Target, a calcium-binding protein from an unclassified Moorena (possibly one domain of it): MYGNAGTDVLLGDLGNDILDSGSDNDYLYGGFGNDTLTGGSGNDSLYGYGGSSSGERDILTGGTGADTFALGNNAFGTKVAYIGDGNSGYATITDFDGTQSDKVQLGGGISDYTVNYSNVTGTSALDTNLYHKGDLIAVFQDDTSFSLINDTVF

Starting binder, a nanobody (VHH), numbered sequentially rather than by an antibody scheme: QVQLVETGGGLVQAGGSLRLSCAASGNIRFFDSMGWFRQAPGKQRELVAAIWGPDVTDYADSVKGRFTISRDNTKGSVYLQMNSLKPEDTAVYYCAAYTLGSDGRSETYWGRGTQVTVSS

A model of the two together, with the target as the first chain:
């Protein structure tokens, strides 16, 4: 069940889940396992990571609107998703668009992060690969416009 | 307006257990992060346990293995199971919740606190 009127909160449980929230500003939490999250229209918040899992790979599609891809935060201690497994676990963000004010929420500080560019997934266009202290945490599919300075919130 | 209300505090002998509960007033709400902090007399408030999203947890070293944070994934409730309590766990315990709004503005909400007293 998805797309109820008003703000929805969608929670995946254990296992590989597909969450599709439709319209309105929604919150999607994938949980443990390899999850596929689609925000649709509206300003959505997508949280793919499920905690202690190693090698977790999630697919995050924000859709239209100003979406937030949560890869960490500093709220009650620094949290960084997808670390500790080298390049095995990460989020694939399929449609990042800074011109729609999409943002990536990160933990720690900007100096903990580096980017490089390669053709890892999607079409033959280059991807942006985001690393926390050498651990791959996200791939921005077919996008080289992502900016650590302009497109992140800590 | 969101208000957080803690329950479950009280007096307990060393070695005992307590379970703290925290509920958000008003509509059911899921917060990005929730946590428990504590403050003993004359000390700074310190993080005890936190949960990010539905199941990413973290604990202060002093409570690992004894305390367990959990949340109700369908609403804005968070719990702290406190086992093997020690006199040094005596403090006022505060529930906290955090959300990042779609406009990029964060909000942190705090409960009023509940007293936990562990007698030797």
């Amino acid at each position: 069940m998805y797309g109820n009127a008003g703000t929805d909160v969608l929670l995946g449980d254990l296992g590989n889940d597909i969450l599709d929230s439709g319209s309105d500003n929604d919150y999607l939490y994938g949980g443990f396992g390899n999850d596929t999250l689609t925000g649709g229209s509206g300003n959505d918040s997508l949280y793919g990571y499920g905690g202690s899992s190693s090698g977790e790979r999630d697919i995050l599609t924000g859709g239209t609107g100003a979406d937030t891809f949560a890869l960490g935060n500093n709220a009650f201690g620094t949290k960084v998703a997808y670390i500790g497994d080298g390049n095995s676990g990460y989020a694939t963000i399929t449609d990042f668009d800074g011109t729609q004010s999409d943002k990536v929420q990160l933990g720690g500080g900007i100096s903990d992060y580096t980017v490089n560019y390669s053709n890892v997934t999607g079409t033959s266009a280059l991807d942006t690969n985001l690393y926390h202290k050498g651990d791959l945490i996200a791939v921005f599919q077919d996008d080289t416009s992502f900016s650590l300075i302009n497109d992140t919130v800590f | 307006q969101v208000q957080l209300v803690e329950t479950g505090g009280g007096l307990v002998q060393a070695g005992g257990s307590l379970r703290l509960s925290c509920a958000a007033s008003g509509n059911i709400r899921f917060f990005d992060s929730m946590g428990w902090f504590r403050q003993a007399p004359g000390k700074q408030r310190e993080l005890v346990a936190a949960i990010w999203g539905p199941d990413v947890t973290d604990y202060a070293d002093s409570v690992k293995g004894r305390f367990t944070i959990s949340r109700d994934n369908t609403k804005g409730s968070v719990y702290l199971q406190m086992n093997s309590l020690k006199p040094e766990d005596t403090a006022v315990y505060y529930c906290a919740a955090y959300t990042l709004g779609s406009d990029g503005r964060s909000e942190t909400y705090w409960g009023r606190g509940t007293q936990v007293t562990v007698s030797s």

The site spanned strands and loops of the target, including a row of tyrosines (Y27, Y29, Y47, Y49) and a loop carrying N73, A75, F76 and K79. In the starting design, CDR1 and CDR2 lay against the tyrosines, while residues from CDR1, CDR3 and the framework surrounded target F76. All structures and binding effects described here were predicted by computation, not measured.

## Mutant 1: W52T

W52T was predicted to bind more weakly than the starting design. The CDR2 tryptophan had rested against target Y47, A70, L71, G72, N73, K79 and A81, whereas threonine reached only Y49. A small side chain probably could not replace so broad a contact surface.

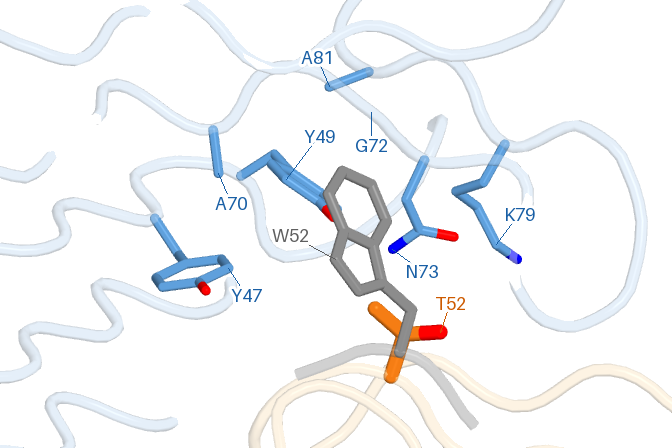
W52T near target Y47, Y49, N73 and K79, with the old side chain gray, the new one orange and target residues blue. Here and below, any dashes link polar atoms that lie close in one sampled model; some don't hold up in repeat predictions, and the text doesn't count them.

## Mutant 2: Y98L

Y98L, in CDR3, was computed to be unfavorable. The tyrosine had packed against target A75 and F76 and hydrogen-bonded to Q105. Leucine cannot make that bond, but its pose was too uncertain to establish a cause.

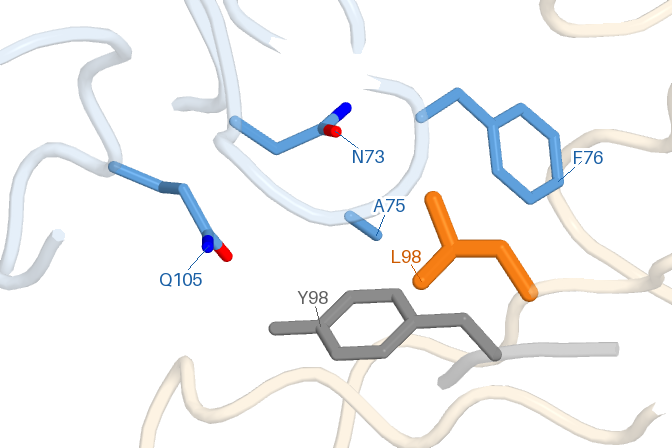
Y98L beside target A75, F76 and Q105.

## Mutant 3: D32V/G35I

With D32V/G35I, predicted binding was sharply reduced. In CDR1, D32 had hydrogen-bonded to target Y47, and G35 had only grazed F76. Loss of the polar group or crowding at the glycine could have been responsible, but no reliable pose emerged and the substitutions were not separated.

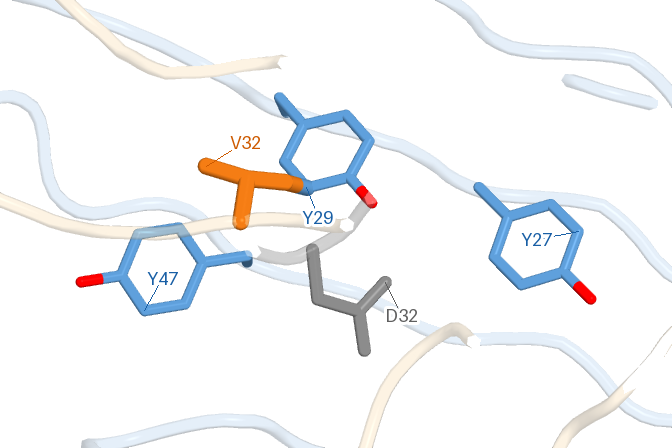
D32V with target Y27, Y29 and Y47.

## Mutant 4: G53D/L100S

G53D/L100S was expected to reduce affinity. The CDR2 aspartate gained a hydrogen bond to the backbone of target G51, while the CDR3 serine only brushed Q105, against which leucine had packed. The binder shifted and its D32 lost hold of target Y47. Either substitution could have caused the decline.

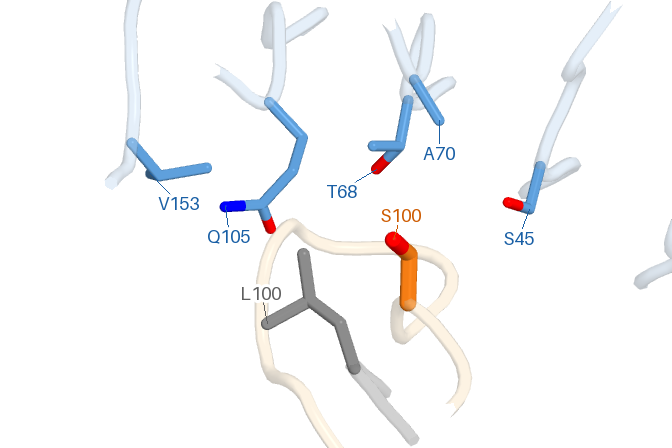
L100S near target T68, A70 and Q105.

## Mutant 5: F31G

F31G was predicted to bind far more weakly, and its placement on the target was uncertain. F31 had made only marginal contact with target Y29, so direct contacts did not explain the loss. The ring may have supported the shape of CDR1, which a flexible glycine would loosen.

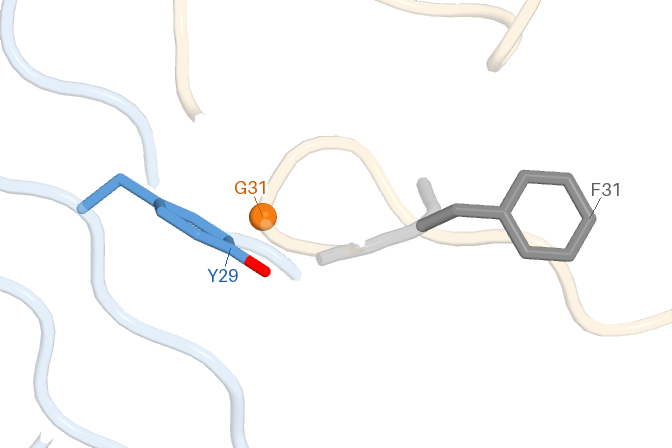
F31G near target Y29, with the mutant laid onto the earlier design's pose.

## Mutant 6: D32F

Predicted binding was reduced by D32F. The new ring touched target Y29, Y47, A70 and N73, but gave up the aspartate's hydrogen bond to Y47, and binder S33 lost its bond to target N73. Added hydrophobic contact apparently did not repay these polar interactions.

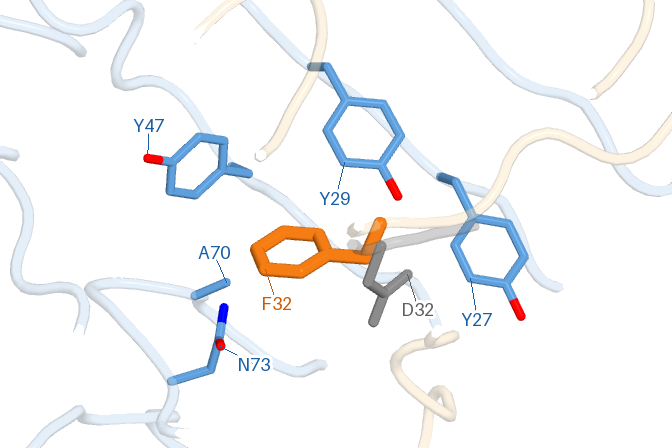
D32F among target Y29, Y47, A70 and N73.

## Mutant 7: A50I

A50I was computed to be unfavorable. The CDR2 alanine had scarcely reached target F76, and isoleucine packed against both F76 and K79. However, binder L47, V56 and D58 lost packing against target F76, G51 and K79, respectively, suggesting that the extra bulk displaced its neighbors.

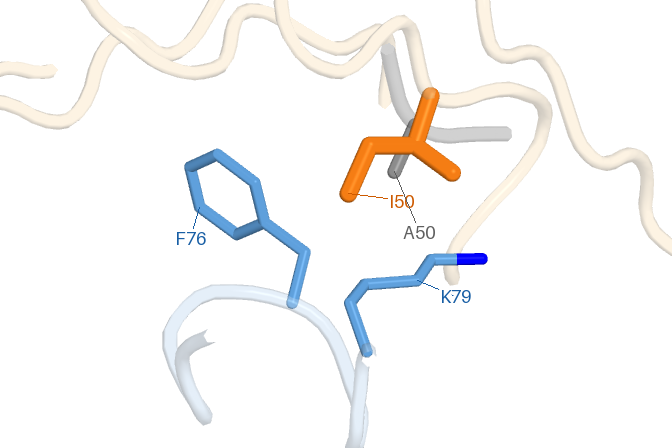
A50I beside target F76 and K79.

## Mutant 8: G53K

G53K was expected to reduce affinity. Lysine lay against target Y29, which glycine had only skimmed, but binder P54 lost that tyrosine and V56 lost target Y49. Together with the earlier mutant containing G53D, this suggested that the CDR2 turn suited a glycine.

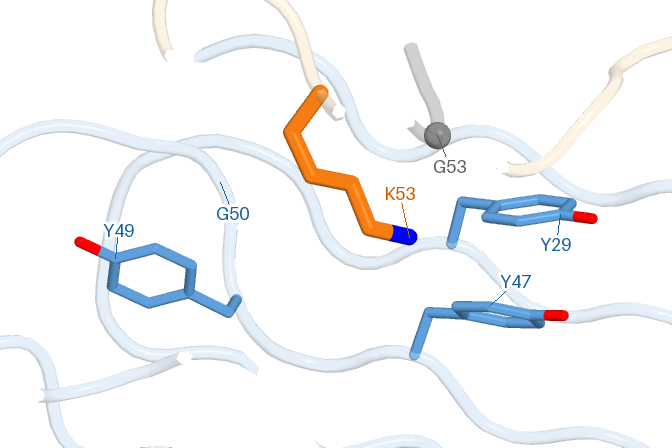
G53K near target Y29, Y47, Y49 and G50.

## Mutant 9: G104R

G104R was predicted to bind more tightly and became the running best. This CDR3 position had made no stable target contact. Arginine hydrogen-bonded to target T68 and the backbones of D67 and S101, and packed against K103. Its length and multiple hydrogen-bond donors probably let it extend the interface to this polar patch.

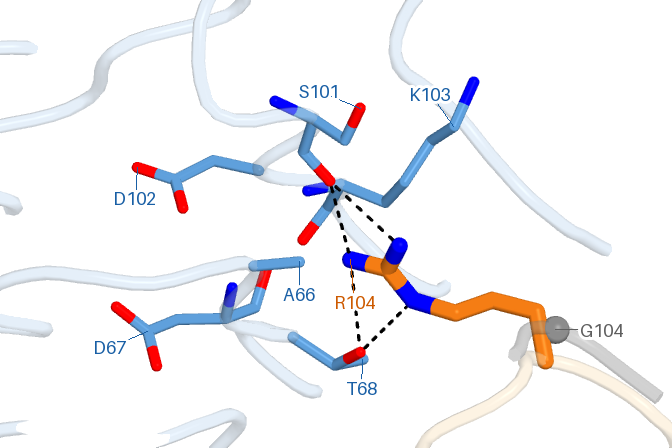
G104R with target D67, T68, S101 and K103.

## Mutant 10: Y98N

Y98N left predicted binding essentially unchanged from the running best and was not kept. Asparagine preserved the packing against target A75 and F76 without the hydrogen bond to Q105. Neither that bond nor the ring seemed essential here, although leucine had fared worse before G104R was present.

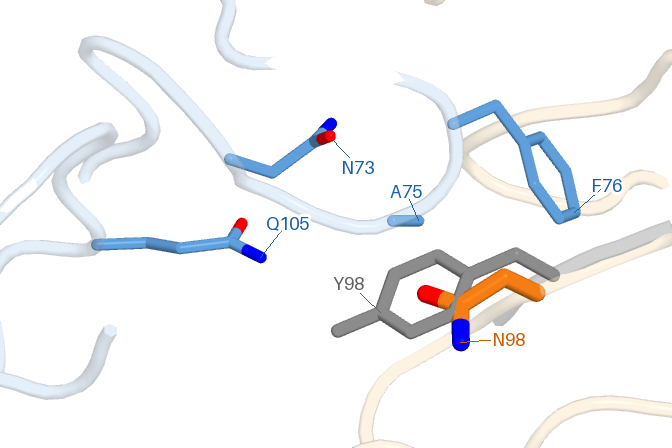
Y98N beside target A75, F76 and Q105.

## Mutant 11: S33N/L100T

S33N/L100T was computed to be strongly unfavorable. In CDR1, asparagine kept serine's contacts with target N73 and F76 and added A75. Threonine gave up leucine's packing against target Q105, while its backbone bonded to Y27. Binder D32 and Y98 lost hydrogen bonds to target Y29 and Q105, respectively. These changes did not clearly explain so large a drop, and neither substitution was tested alone.

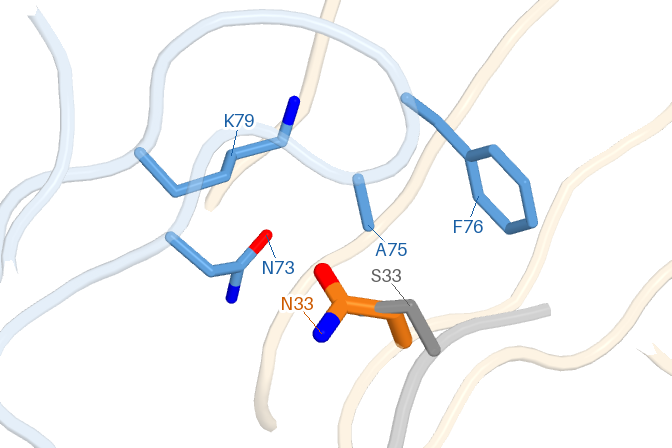
S33N with target N73, A75 and F76.

## Mutant 12: A96M

Predicted binding was about the same with A96M, so the running best stood. Methionine, at the base of CDR3, contacted target F76 as alanine had. Binder A50 gained contact with that ring while Y98 and T108 lost it, so the packing appeared merely redistributed.

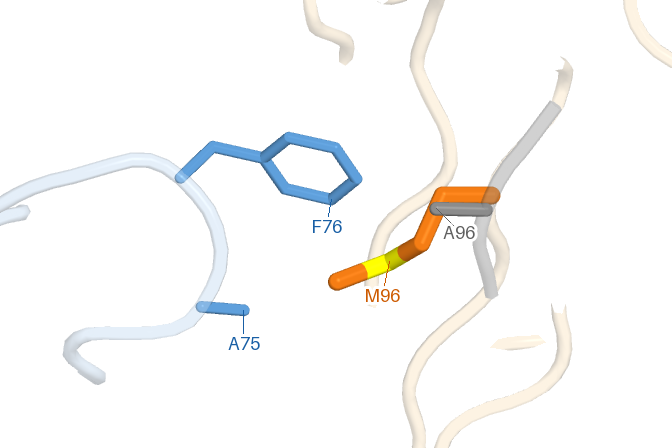
A96M near target A75 and F76.

## Mutant 13: D55S/V56D

D55S/V56D was expected to enhance affinity and became the running best. In CDR2, serine removed a negative charge close to target D13, stayed against target F32 and hydrogen-bonded to the G50 backbone. V56 had packed only against target Y49, whereas aspartate also touched G50 and G51, hydrogen-bonded to Y47 and formed a salt bridge with K79. Moving the charge from a repulsive setting to a complementary one plausibly helped, though the credit belonged to the pair.

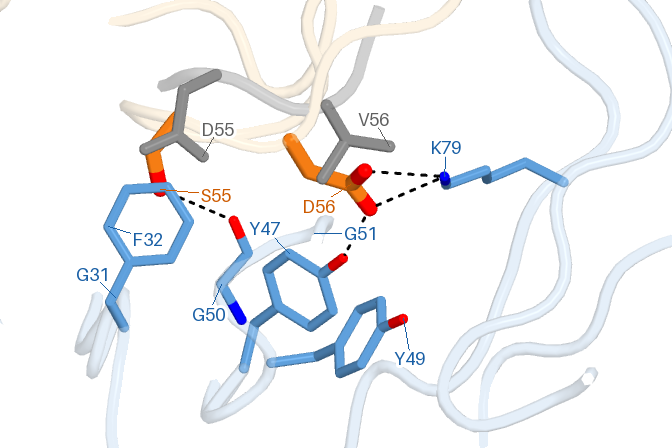
D55S/V56D with target F32, Y47, Y49, G50 and K79.

## Mutant 14: S33V

S33V improved predicted binding and was carried forward. In the running best, serine packed against target F76 but no longer bonded to target N73. Valine contacted both A75 and F76, and a compact nonpolar side chain probably suited those hydrophobic neighbors better.

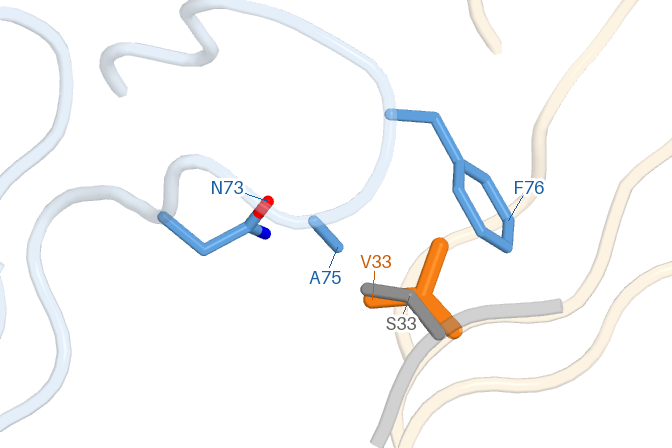
S33V beside target N73, A75 and F76.

## Mutant 15: D58Y

D58Y was predicted to bind more weakly than the running best. The CDR2 aspartate had formed a salt bridge with target K79, while tyrosine found no lasting partner. Binder V33 and W52 also lost some packing. The lysine appeared to favor a second acidic neighbor over an aromatic one.

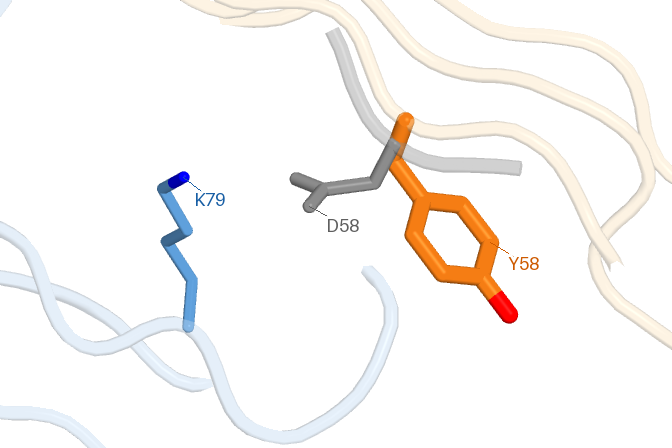
D58Y near target K79.

## The final design

The best design overall, S33V/D55S/V56D/G104R, was predicted to bind far more tightly than the start, with a confidently modelled interface.

Final sequence: QVQLVETGGGLVQAGGSLRLSCAASGNIRFFDVMGWFRQAPGKQRELVAAIWGPSDTDYADSVKGRFTISRDNTKGSVYLQMNSLKPEDTAVYYCAAYTLGSDRRSETYWGRGTQVTVSS

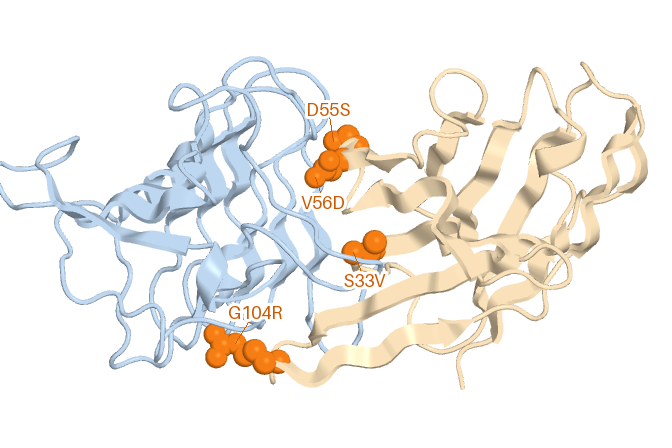
The final complex, with the target pale blue, the binder pale orange and side chains that differ from the start as orange spheres.

The predictions favored a large aromatic at binder position 52, spanning target Y47, A70–N73 and K79, and close packing around target F76 from V33, F37, L47, A96 and Y98. Binder F30 and P54 covered target L11 and Y29. For polar contacts, they favored aspartates at 56 and 58 facing target K79, a neutral serine at 55 (tested only with D56), an aspartate at 32 by the target tyrosines, and an arginine at 104 reaching target D67, T68 and S101.

They disfavored shrinking W52 or F31, adding bulk at 50, replacing G53 with a charged residue, and trading D32 or D58 for aromatics. Small polar residues at 100 appeared only in unfavorable pairs, leaving leucine the safer choice. Extra packing tended not to pay when it displaced contacts already in place.